# Tuning a minibinder against a fungal glutathione peroxidase

The target is a glutathione peroxidase from Tremellomycetes fungi, a member of an enzyme family that reduces peroxides.

Target sequence: MSDIYSFKVQLPKGELDLAPYKTNGKDLLFVNVASKCGLTPQYKDLQALQDKDGDKLQIIGFPCNQFKNQEPGSDEEIQSFCQVNYGVTFPIAKKGDVNGPDTQPIWKYLKAHAEPPVENIDWNFSKFLVKDGKITWFPAKTSKVVSSYYPDSGRGRGRADRQSDVAAKL

The binder is a helical miniprotein of 83 residues, and its starting sequence serves as the first lead.

Starting design: QTPEEIVEAQLEAIKNGGDIDALIQAIIAVLDEKDAENPDIDKDDFYEAFEELHNLIEGDEEEVTQEELDAKIEELKEAEKKL

Structure prediction before any mutation:
């Protein structure tokens, strides 16, 4: 039986095995991204989140050219753009599809197993959070992904471990 | 010149065919300033307004009226004030 941790993310240089994340105490945040989008400044918010909560969370960006061709560059150009312009330190995958017949298998899984399920990714910078055995979708325009979609009130480590301070920074 | 004044100048340039990348850099400077003042700031309305303006400017649509452009610029200015 497969789960999200059975996937390997293809990177321009090698791959990222997700199996360790099943037991290493880190949540996963999957984001489809683009370099030429009005939402591209969200890279700053994502990097700030990774900097603050990197011991509890791993962000993974998935470049996608399906939304108005806003990610036209090569994998190498995309890597350089993210690093140079936004200081991105989290993994950025090889460019691929998130909708349609050539949707990457990991994105088919995310869409089908989110609560509620997602038929189509709406735009650049949609987000899936994998936390506590649950996959939660956050729309592209939302920059406060954790606080907007976690059901718990308040933000504190002492609330019976039902909360994450991740939400405080988006 | 404040980051907000730079955004205003870049919005004027956009009305005359200016470079969206320059506007993006000015916007990043505003967001950095607001993040420093309030790390928990809710940027969602601002991101939505800017994405709509960006799509209008960079979209594949052949006809964009000045009225449509002015309306989206004003919506962005209003969202900026609320940051």
């Amino acid at each position: 039986m497969s789960d999200i941790y059975s996937f390997k993310v293809q990177l321009p240089k090698g791959e990222l095995d997700l199996a360790p994340y099943k037991t290493n105490g880190k949540d996963l945040l999957f984001v489809n991204v683009a370099s030429k989008c009005g939402l591209t400044p969200q890279y700053k918010d994502l990097q700030a989140l990774q900097d603050k909560d990197g011991d509890k969370l791993q962000i993974i960006g998935f470049p996608c050219n399906q939304f108005k061709n806003q990610e036209p560059g090569s994998d190498e150009e995309i890597q350089s753009f993210c690093q140079v312009n936004y200081g991105v330190t989290f993994p950025i995958a090889k460019k691929g599809d998130v909708n349609g017949p050539d949707t990457q298998p990991i994105w088919k899984y995310l869409k089908a197993h989110a609560e509620p399920p997602v038929e189509n990714i709406d735009w650049n910078f949609s987000k899936f959070l994998v936390k506590d055995g649950k996959i939660t979708w956050f729309p592209a325009k939302t920059s406060k992904v954790v606080s907007s979609y976690y059901p718990d009130s308040g933000r504190g480590r002492g609330r019976a471990d039902r909360q994450s301070d991740v939400a405080a920074k988006l | 010149q404040t980051p907000e004044e730079i955004v205003e100048a870049q919005l004027e340039a956009i009305k005359n065919g200016g470079d969206i990348d320059a506007l993006i850099q000015a916007i990043i400077a505003v967001l950095d300033e607001k993040d420093a003042e309030n790390p928990d700031i809710d940027k969602d309305d601002f991101y939505e307004a800017f994405e709509e303006l960006h799509n209008l400017i960079e979209g594949d649509e052949e006809e964009v009226t000045q009225e449509e452009l002015d309306a989206k610029i004003e919506e962005l200015k209003e969202a900026e004030k609320k940051l």

The site centers on a target helix bearing Leu39, Pro41, Gln42, Lys44 and Asp45, with Tyr86 alongside. Around it, loops present Lys36 to Gly38, Lys68 to Gln70, Trp123, and Lys141 to Lys144. Every structure and binding outcome here is computed rather than measured.

## Design 1: Ile28→Leu/Asp32→Glu/Asp42→Ala

The Ile28→Leu/Asp32→Glu/Asp42→Ala variant is predicted to bind far less strongly than the current lead. In helix 2, Leu28 keeps isoleucine's contacts with target Pro41, Lys44 and Tyr86, but the longer Glu32 loses the salt bridge to Lys44. Loop residue Ala42 gives up target Lys144, and binder Asn55 slips off target Trp123. No single mutation can be blamed.

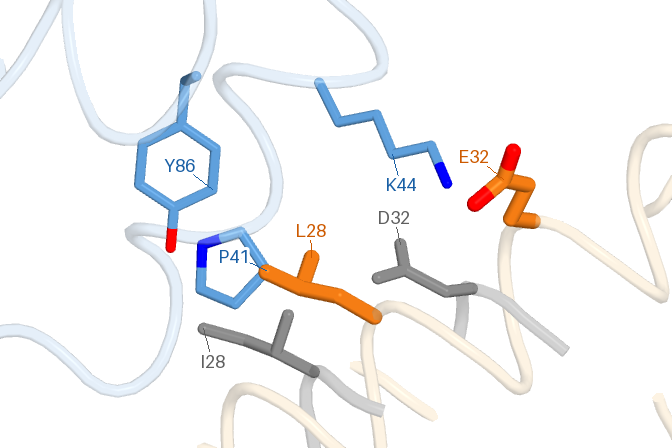
Ile28→Leu and Asp32→Glu beside target Pro41, Lys44 and Tyr86, with old side chains gray, new ones orange and target residues blue. The close-ups each come from a single predicted structure, whose polar contacts are dashed; the text counts only contacts that most of the models share.

## Design 2: His54→Trp

The predicted affinity of His54→Trp comes out far behind the current lead. His54, in helix 3, rests against target Cys37 and Gly38. With the larger ring, the binder cannot be placed reliably, so there are no new contacts to explain the drop.

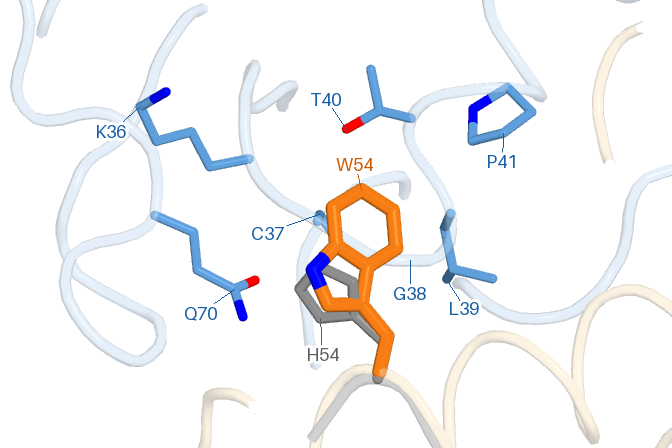
His54→Trp overlaid on the earlier pose, near target Lys36, Cys37 and Gly38.

## Design 3: Asp44→Asn

Asp44→Asn shows reduced predicted binding. Binder Asp44, in helix 3, touches target Thr142 and hydrogen-bonds to Ser143, including its backbone. Asparagine loses those bonds and only grazes the area. Binder Tyr47 gains a backbone hydrogen bond to target Pro41, but binder Ile28 and Asp42 lose their target lysine contacts. The charged carboxylate is probably the better acceptor for this loop.

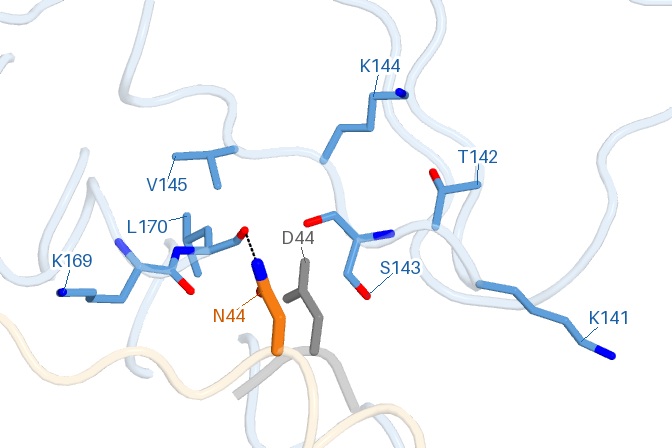
Asp44→Asn beside target Thr142, Ser143 and Lys144.

## Design 4: Leu31→Gln/Asp44→Glu/Glu48→Tyr

Leu31→Gln/Asp44→Glu/Glu48→Tyr is expected to bind much more weakly than the current lead, and its placement is uncertain. The mutations make a light helix 2 contact with target Pro41 polar, lengthen the acid that bonds to target Ser143, and remove the charge paired with target Lys141. Any of these could contribute.

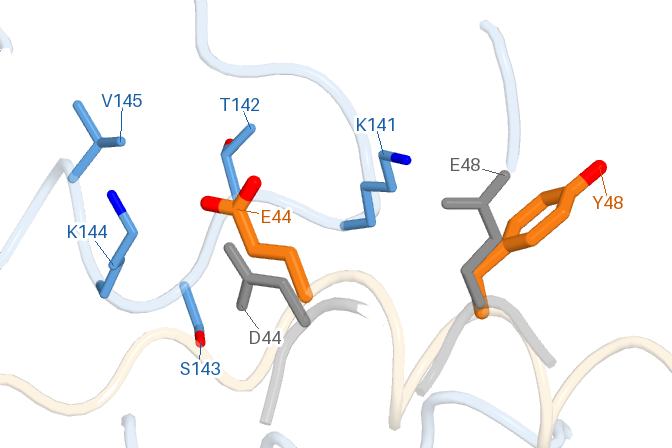
Asp44→Glu and Glu48→Tyr with target residues Lys141 to Val145.

## Design 5: Tyr47→Val

For Tyr47→Val, computed affinity falls well short of the current lead. Tyr47 extends from helix 3 across target Leu39, Pro41 and Gln42 and hydrogen-bonds to Asp45. No dependable binding position emerges for the variant, plausibly because valine can neither cover that surface nor supply the hydroxyl.

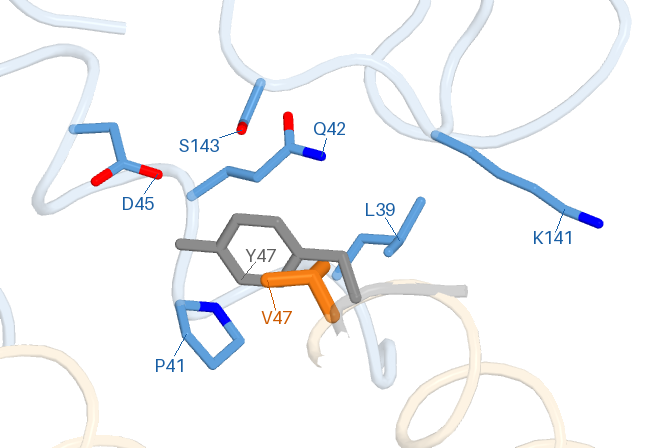
Tyr47→Val overlaid on the earlier pose, with target Leu39, Pro41, Gln42 and Asp45.

## Design 6: Ile41→Val

Ile41→Val shows sharply reduced predicted binding. Binder Ile41 sits in the loop before helix 3 and only brushes target Lys144, yet removing one carbon leaves the complex uncertain. The contacts do not explain this, though the isoleucine may support the binder's own loop.

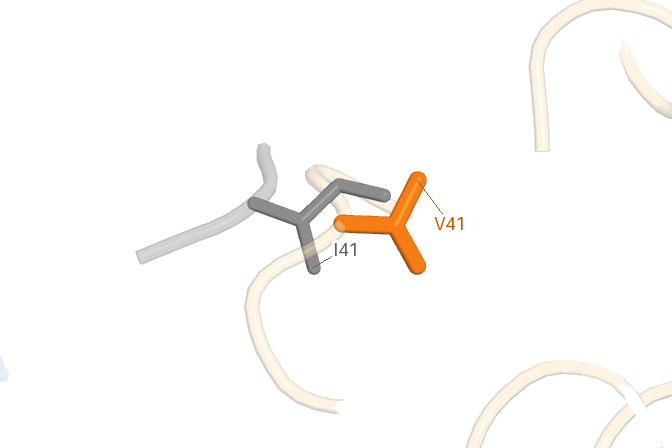
Ile41→Val, with no target residue close enough to draw.

## Design 7: Glu52→Ser

Glu52→Ser is predicted to bind less strongly than the current lead. The helix 3 glutamate has a marginal contact with target Lys141, which serine lacks. Binder Ile28 also loses target Pro41, and binder Asn55 loses target Trp123. A negative charge near the lysine may help even without a salt bridge.

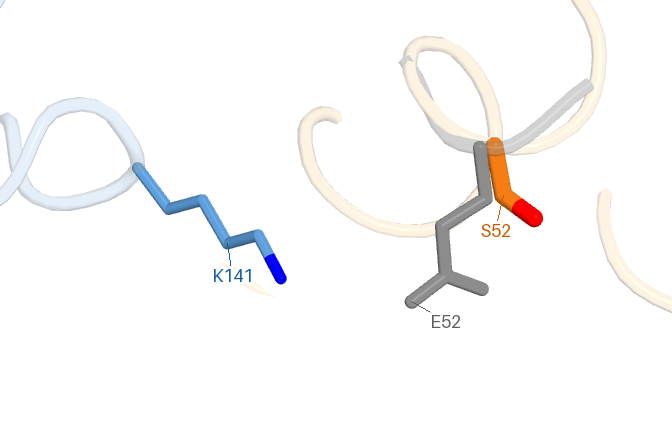
Glu52→Ser beside target Lys141.

## Design 8: Glu48→Arg

The modelled affinity of Glu48→Arg lands far behind the current lead, with no trustworthy arrangement of the complex. Glu48, in helix 3, forms a salt bridge with target Lys141. Arginine reverses the charge, likely turning attraction into repulsion.

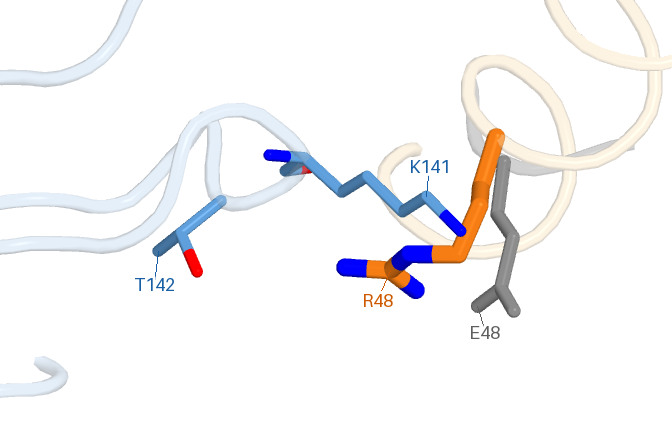
Glu48→Arg overlaid on the earlier pose, near target Lys141 and Thr142.

## Design 9: Ile24→Met

Ile24→Met shows improved predicted binding. Ile24, in helix 2, has no lasting contact with the target, whereas methionine reaches target Pro41. Its longer, flexible side chain suits proline's nonpolar ring, and this apparently outweighs binder Asn55 losing target Trp123. The Met24 design becomes the current lead.

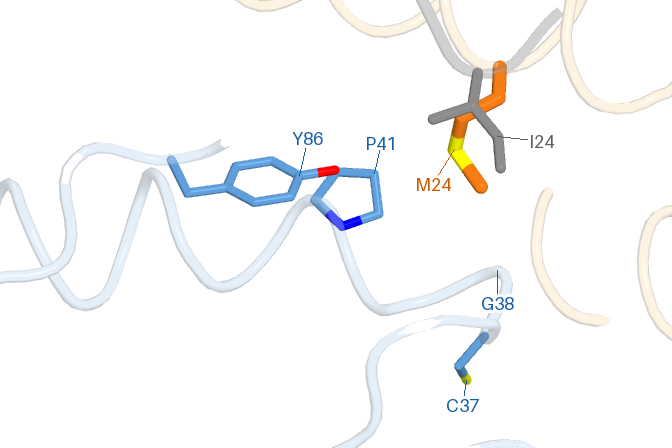
Ile24→Met with target Cys37, Gly38, Pro41 and Tyr86.

## Design 10: Met24→Leu

Met24→Leu is expected to bind more weakly than the current lead. Leucine still touches target Pro41, but nearby binder Ile28 no longer does. Since isoleucine and leucine both trail methionine, an unbranched side chain may fit this spot best. Met24 stays.

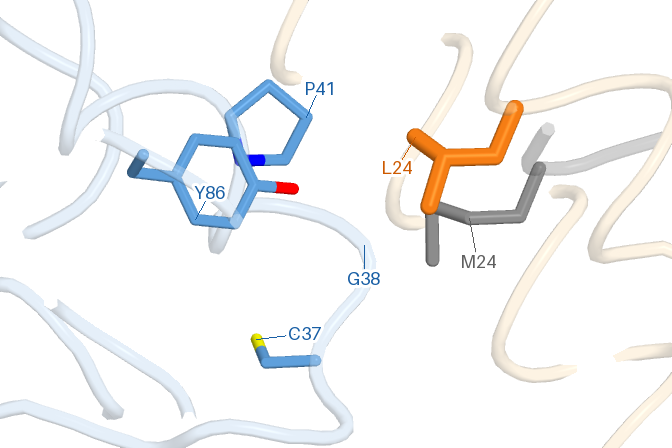
Met24→Leu with target Cys37, Gly38, Pro41 and Tyr86.

## Design 11: Lys43→Met/Asp44→Glu/Tyr47→Val

In predicted affinity, Lys43→Met/Asp44→Glu/Tyr47→Val trails the current lead by a wide margin, and the binder's position is unresolved. These helix 3 mutations remove both partners of target Asp45, the Lys43 salt bridge and the Tyr47 hydroxyl, and lengthen the acid facing target Ser143. Val47 alone was already costly, so the other two cannot be judged separately.

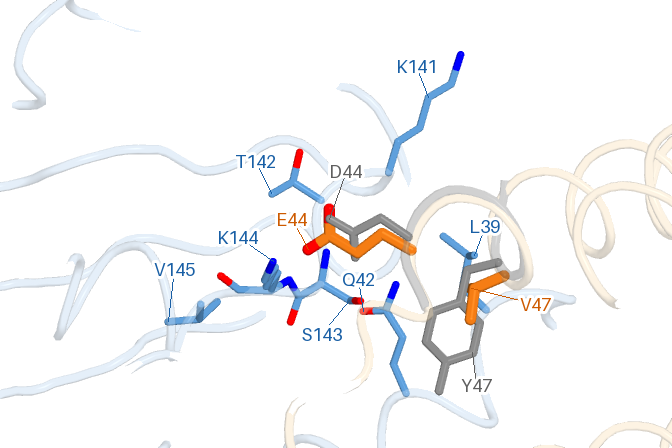
Tyr47→Val and Asp44→Glu overlaid on the earlier pose, near target Leu39, Gln42 and Ser143.

## Design 12: Tyr47→Trp

Tyr47→Trp shows greatly reduced computed binding and cannot be positioned with confidence. Tryptophan is aromatic, but it is bulkier and lacks the hydroxyl that reaches target Asp45. With valine also faring poorly, the site seems to need tyrosine's particular shape and polar tip.

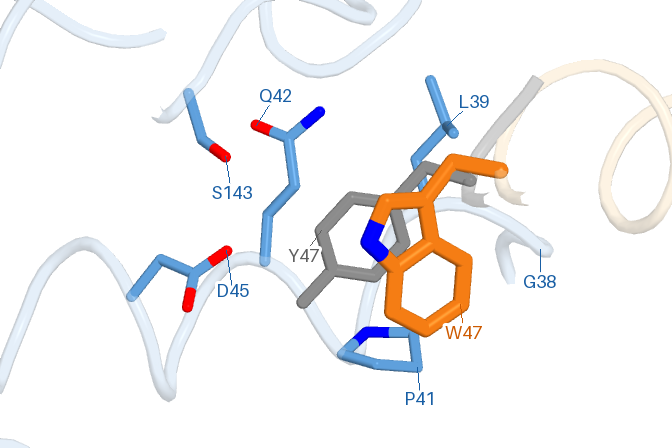
Tyr47→Trp among target Leu39, Pro41, Gln42, Asp45 and Ser143.

## Design 13: Leu31→Trp

Leu31→Trp is predicted to bind far less strongly than the current lead. Leu31, in helix 2, lightly touches target Pro41, and the variant yields no reliable complex. The large ring may crowd the interface or the binder's own helices, so a light contact need not mean spare room.

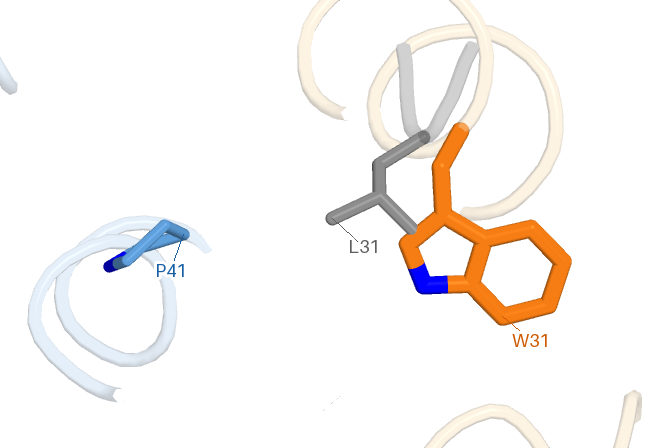
Leu31→Trp overlaid on the earlier pose, beside target Pro41.

## Design 14: His54→Trp

The predicted affinity of His54→Trp, now made alongside Met24, comes out ahead of the current lead. Tryptophan keeps histidine's contacts with target Cys37 and Gly38, extends to Lys36 and hydrogen-bonds to its backbone. Binder Asn55 also gains a hydrogen bond to target Gln70.

Only Met24 separates this sequence from design 2. It may steady the binder enough for the broad ring to settle on this loop, though the contacts do not show how. Trp54 joins the lead.

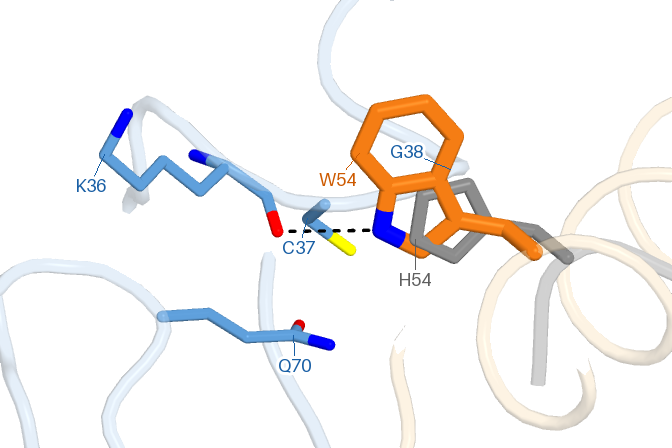
His54→Trp with target Lys36, Cys37, Gly38 and Gln70.

## Design 15: Glu58→Tyr

Glu58→Tyr shows much weaker predicted binding. Glu58 lies in the loop after helix 3 and makes no consistent target contact. The variant's placement is unreliable, leaving the cause unclear.

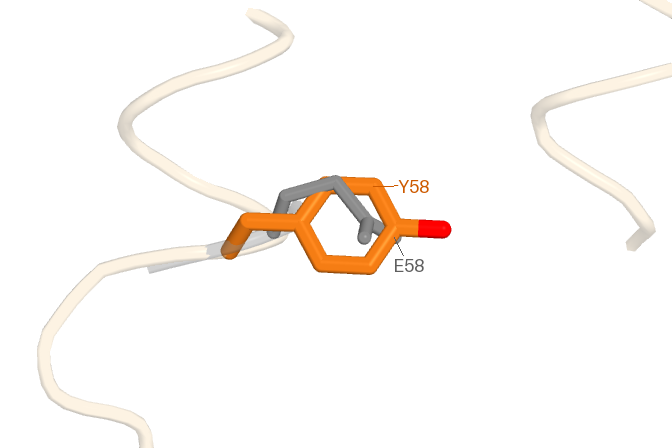
Glu58→Tyr overlaid on the earlier pose, with no target residue close enough to draw.

## Design 16: Glu58→Tyr/Asp60→Gly/Glu80→Met

Glu58→Tyr/Asp60→Gly/Glu80→Met is predicted to bind more strongly than the current lead. Tyr58 now lies against target Lys36 and Gln70, whose long side chains offer an aromatic ring some surface. Binder positions 60, in the same loop, and 80, in helix 4, have no stable target contact before or after.

Since Tyr58 alone fared badly, one or both companions must matter. Glycine may let the loop bend to present the ring, but its role is not isolated. All three mutations are kept.

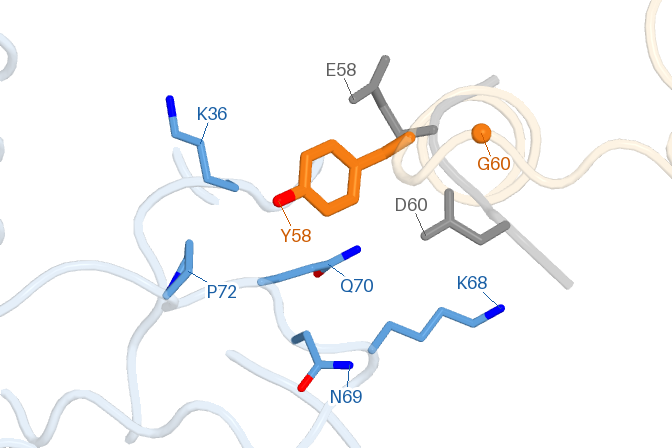
Glu58→Tyr and Asp60→Gly near target Lys36, Lys68, Asn69 and Gln70.

## What this target wants from a binder

The best design overall is design 16, carrying Ile24→Met/His54→Trp/Glu58→Tyr/Asp60→Gly/Glu80→Met. Its interface is modelled with confidence, and its predicted binding is far stronger than that of the starting design.

Final design: QTPEEIVEAQLEAIKNGGDIDALMQAIIAVLDEKDAENPDIDKDDFYEAFEELWNLIYGGEEEVTQEELDAKIEELKEAMKKL

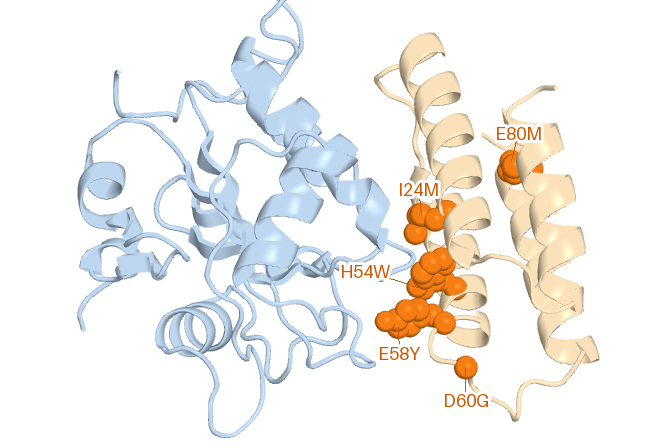
The final complex, with the target pale blue, the binder pale orange and side chains that differ from the start as orange spheres.

The predictions favor nonpolar helix 2 side chains around target Pro41: Met24, Ile28 and Leu31. In helix 3, they favor tyrosine at 47, covering target Leu39, Pro41 and Gln42 while bonding to Asp45, and aspartate at 44 for the target's Ser143 loop.

Complementary charges surround this center, with binder Glu48 pairing with target Lys141, binder Asp32 with target Lys44, and binder Lys43 with target Asp45. Binder Phe50, Glu51 and Asn55, never mutated, cover target Gly38, Trp123 and Gln70 between them. Near target Lys36, aromatic residues are favored conditionally: Trp54 in the presence of Met24, and Tyr58 when accompanied by Gly60 and Met80.

The predictions argue against replacing the binder's Tyr47 with a smaller or bulkier residue, neutralizing Asp44, reversing the charge at 48, or putting tryptophan at 31. They also discourage trimming binder Ile41 or Glu52, however little those residues touch the target.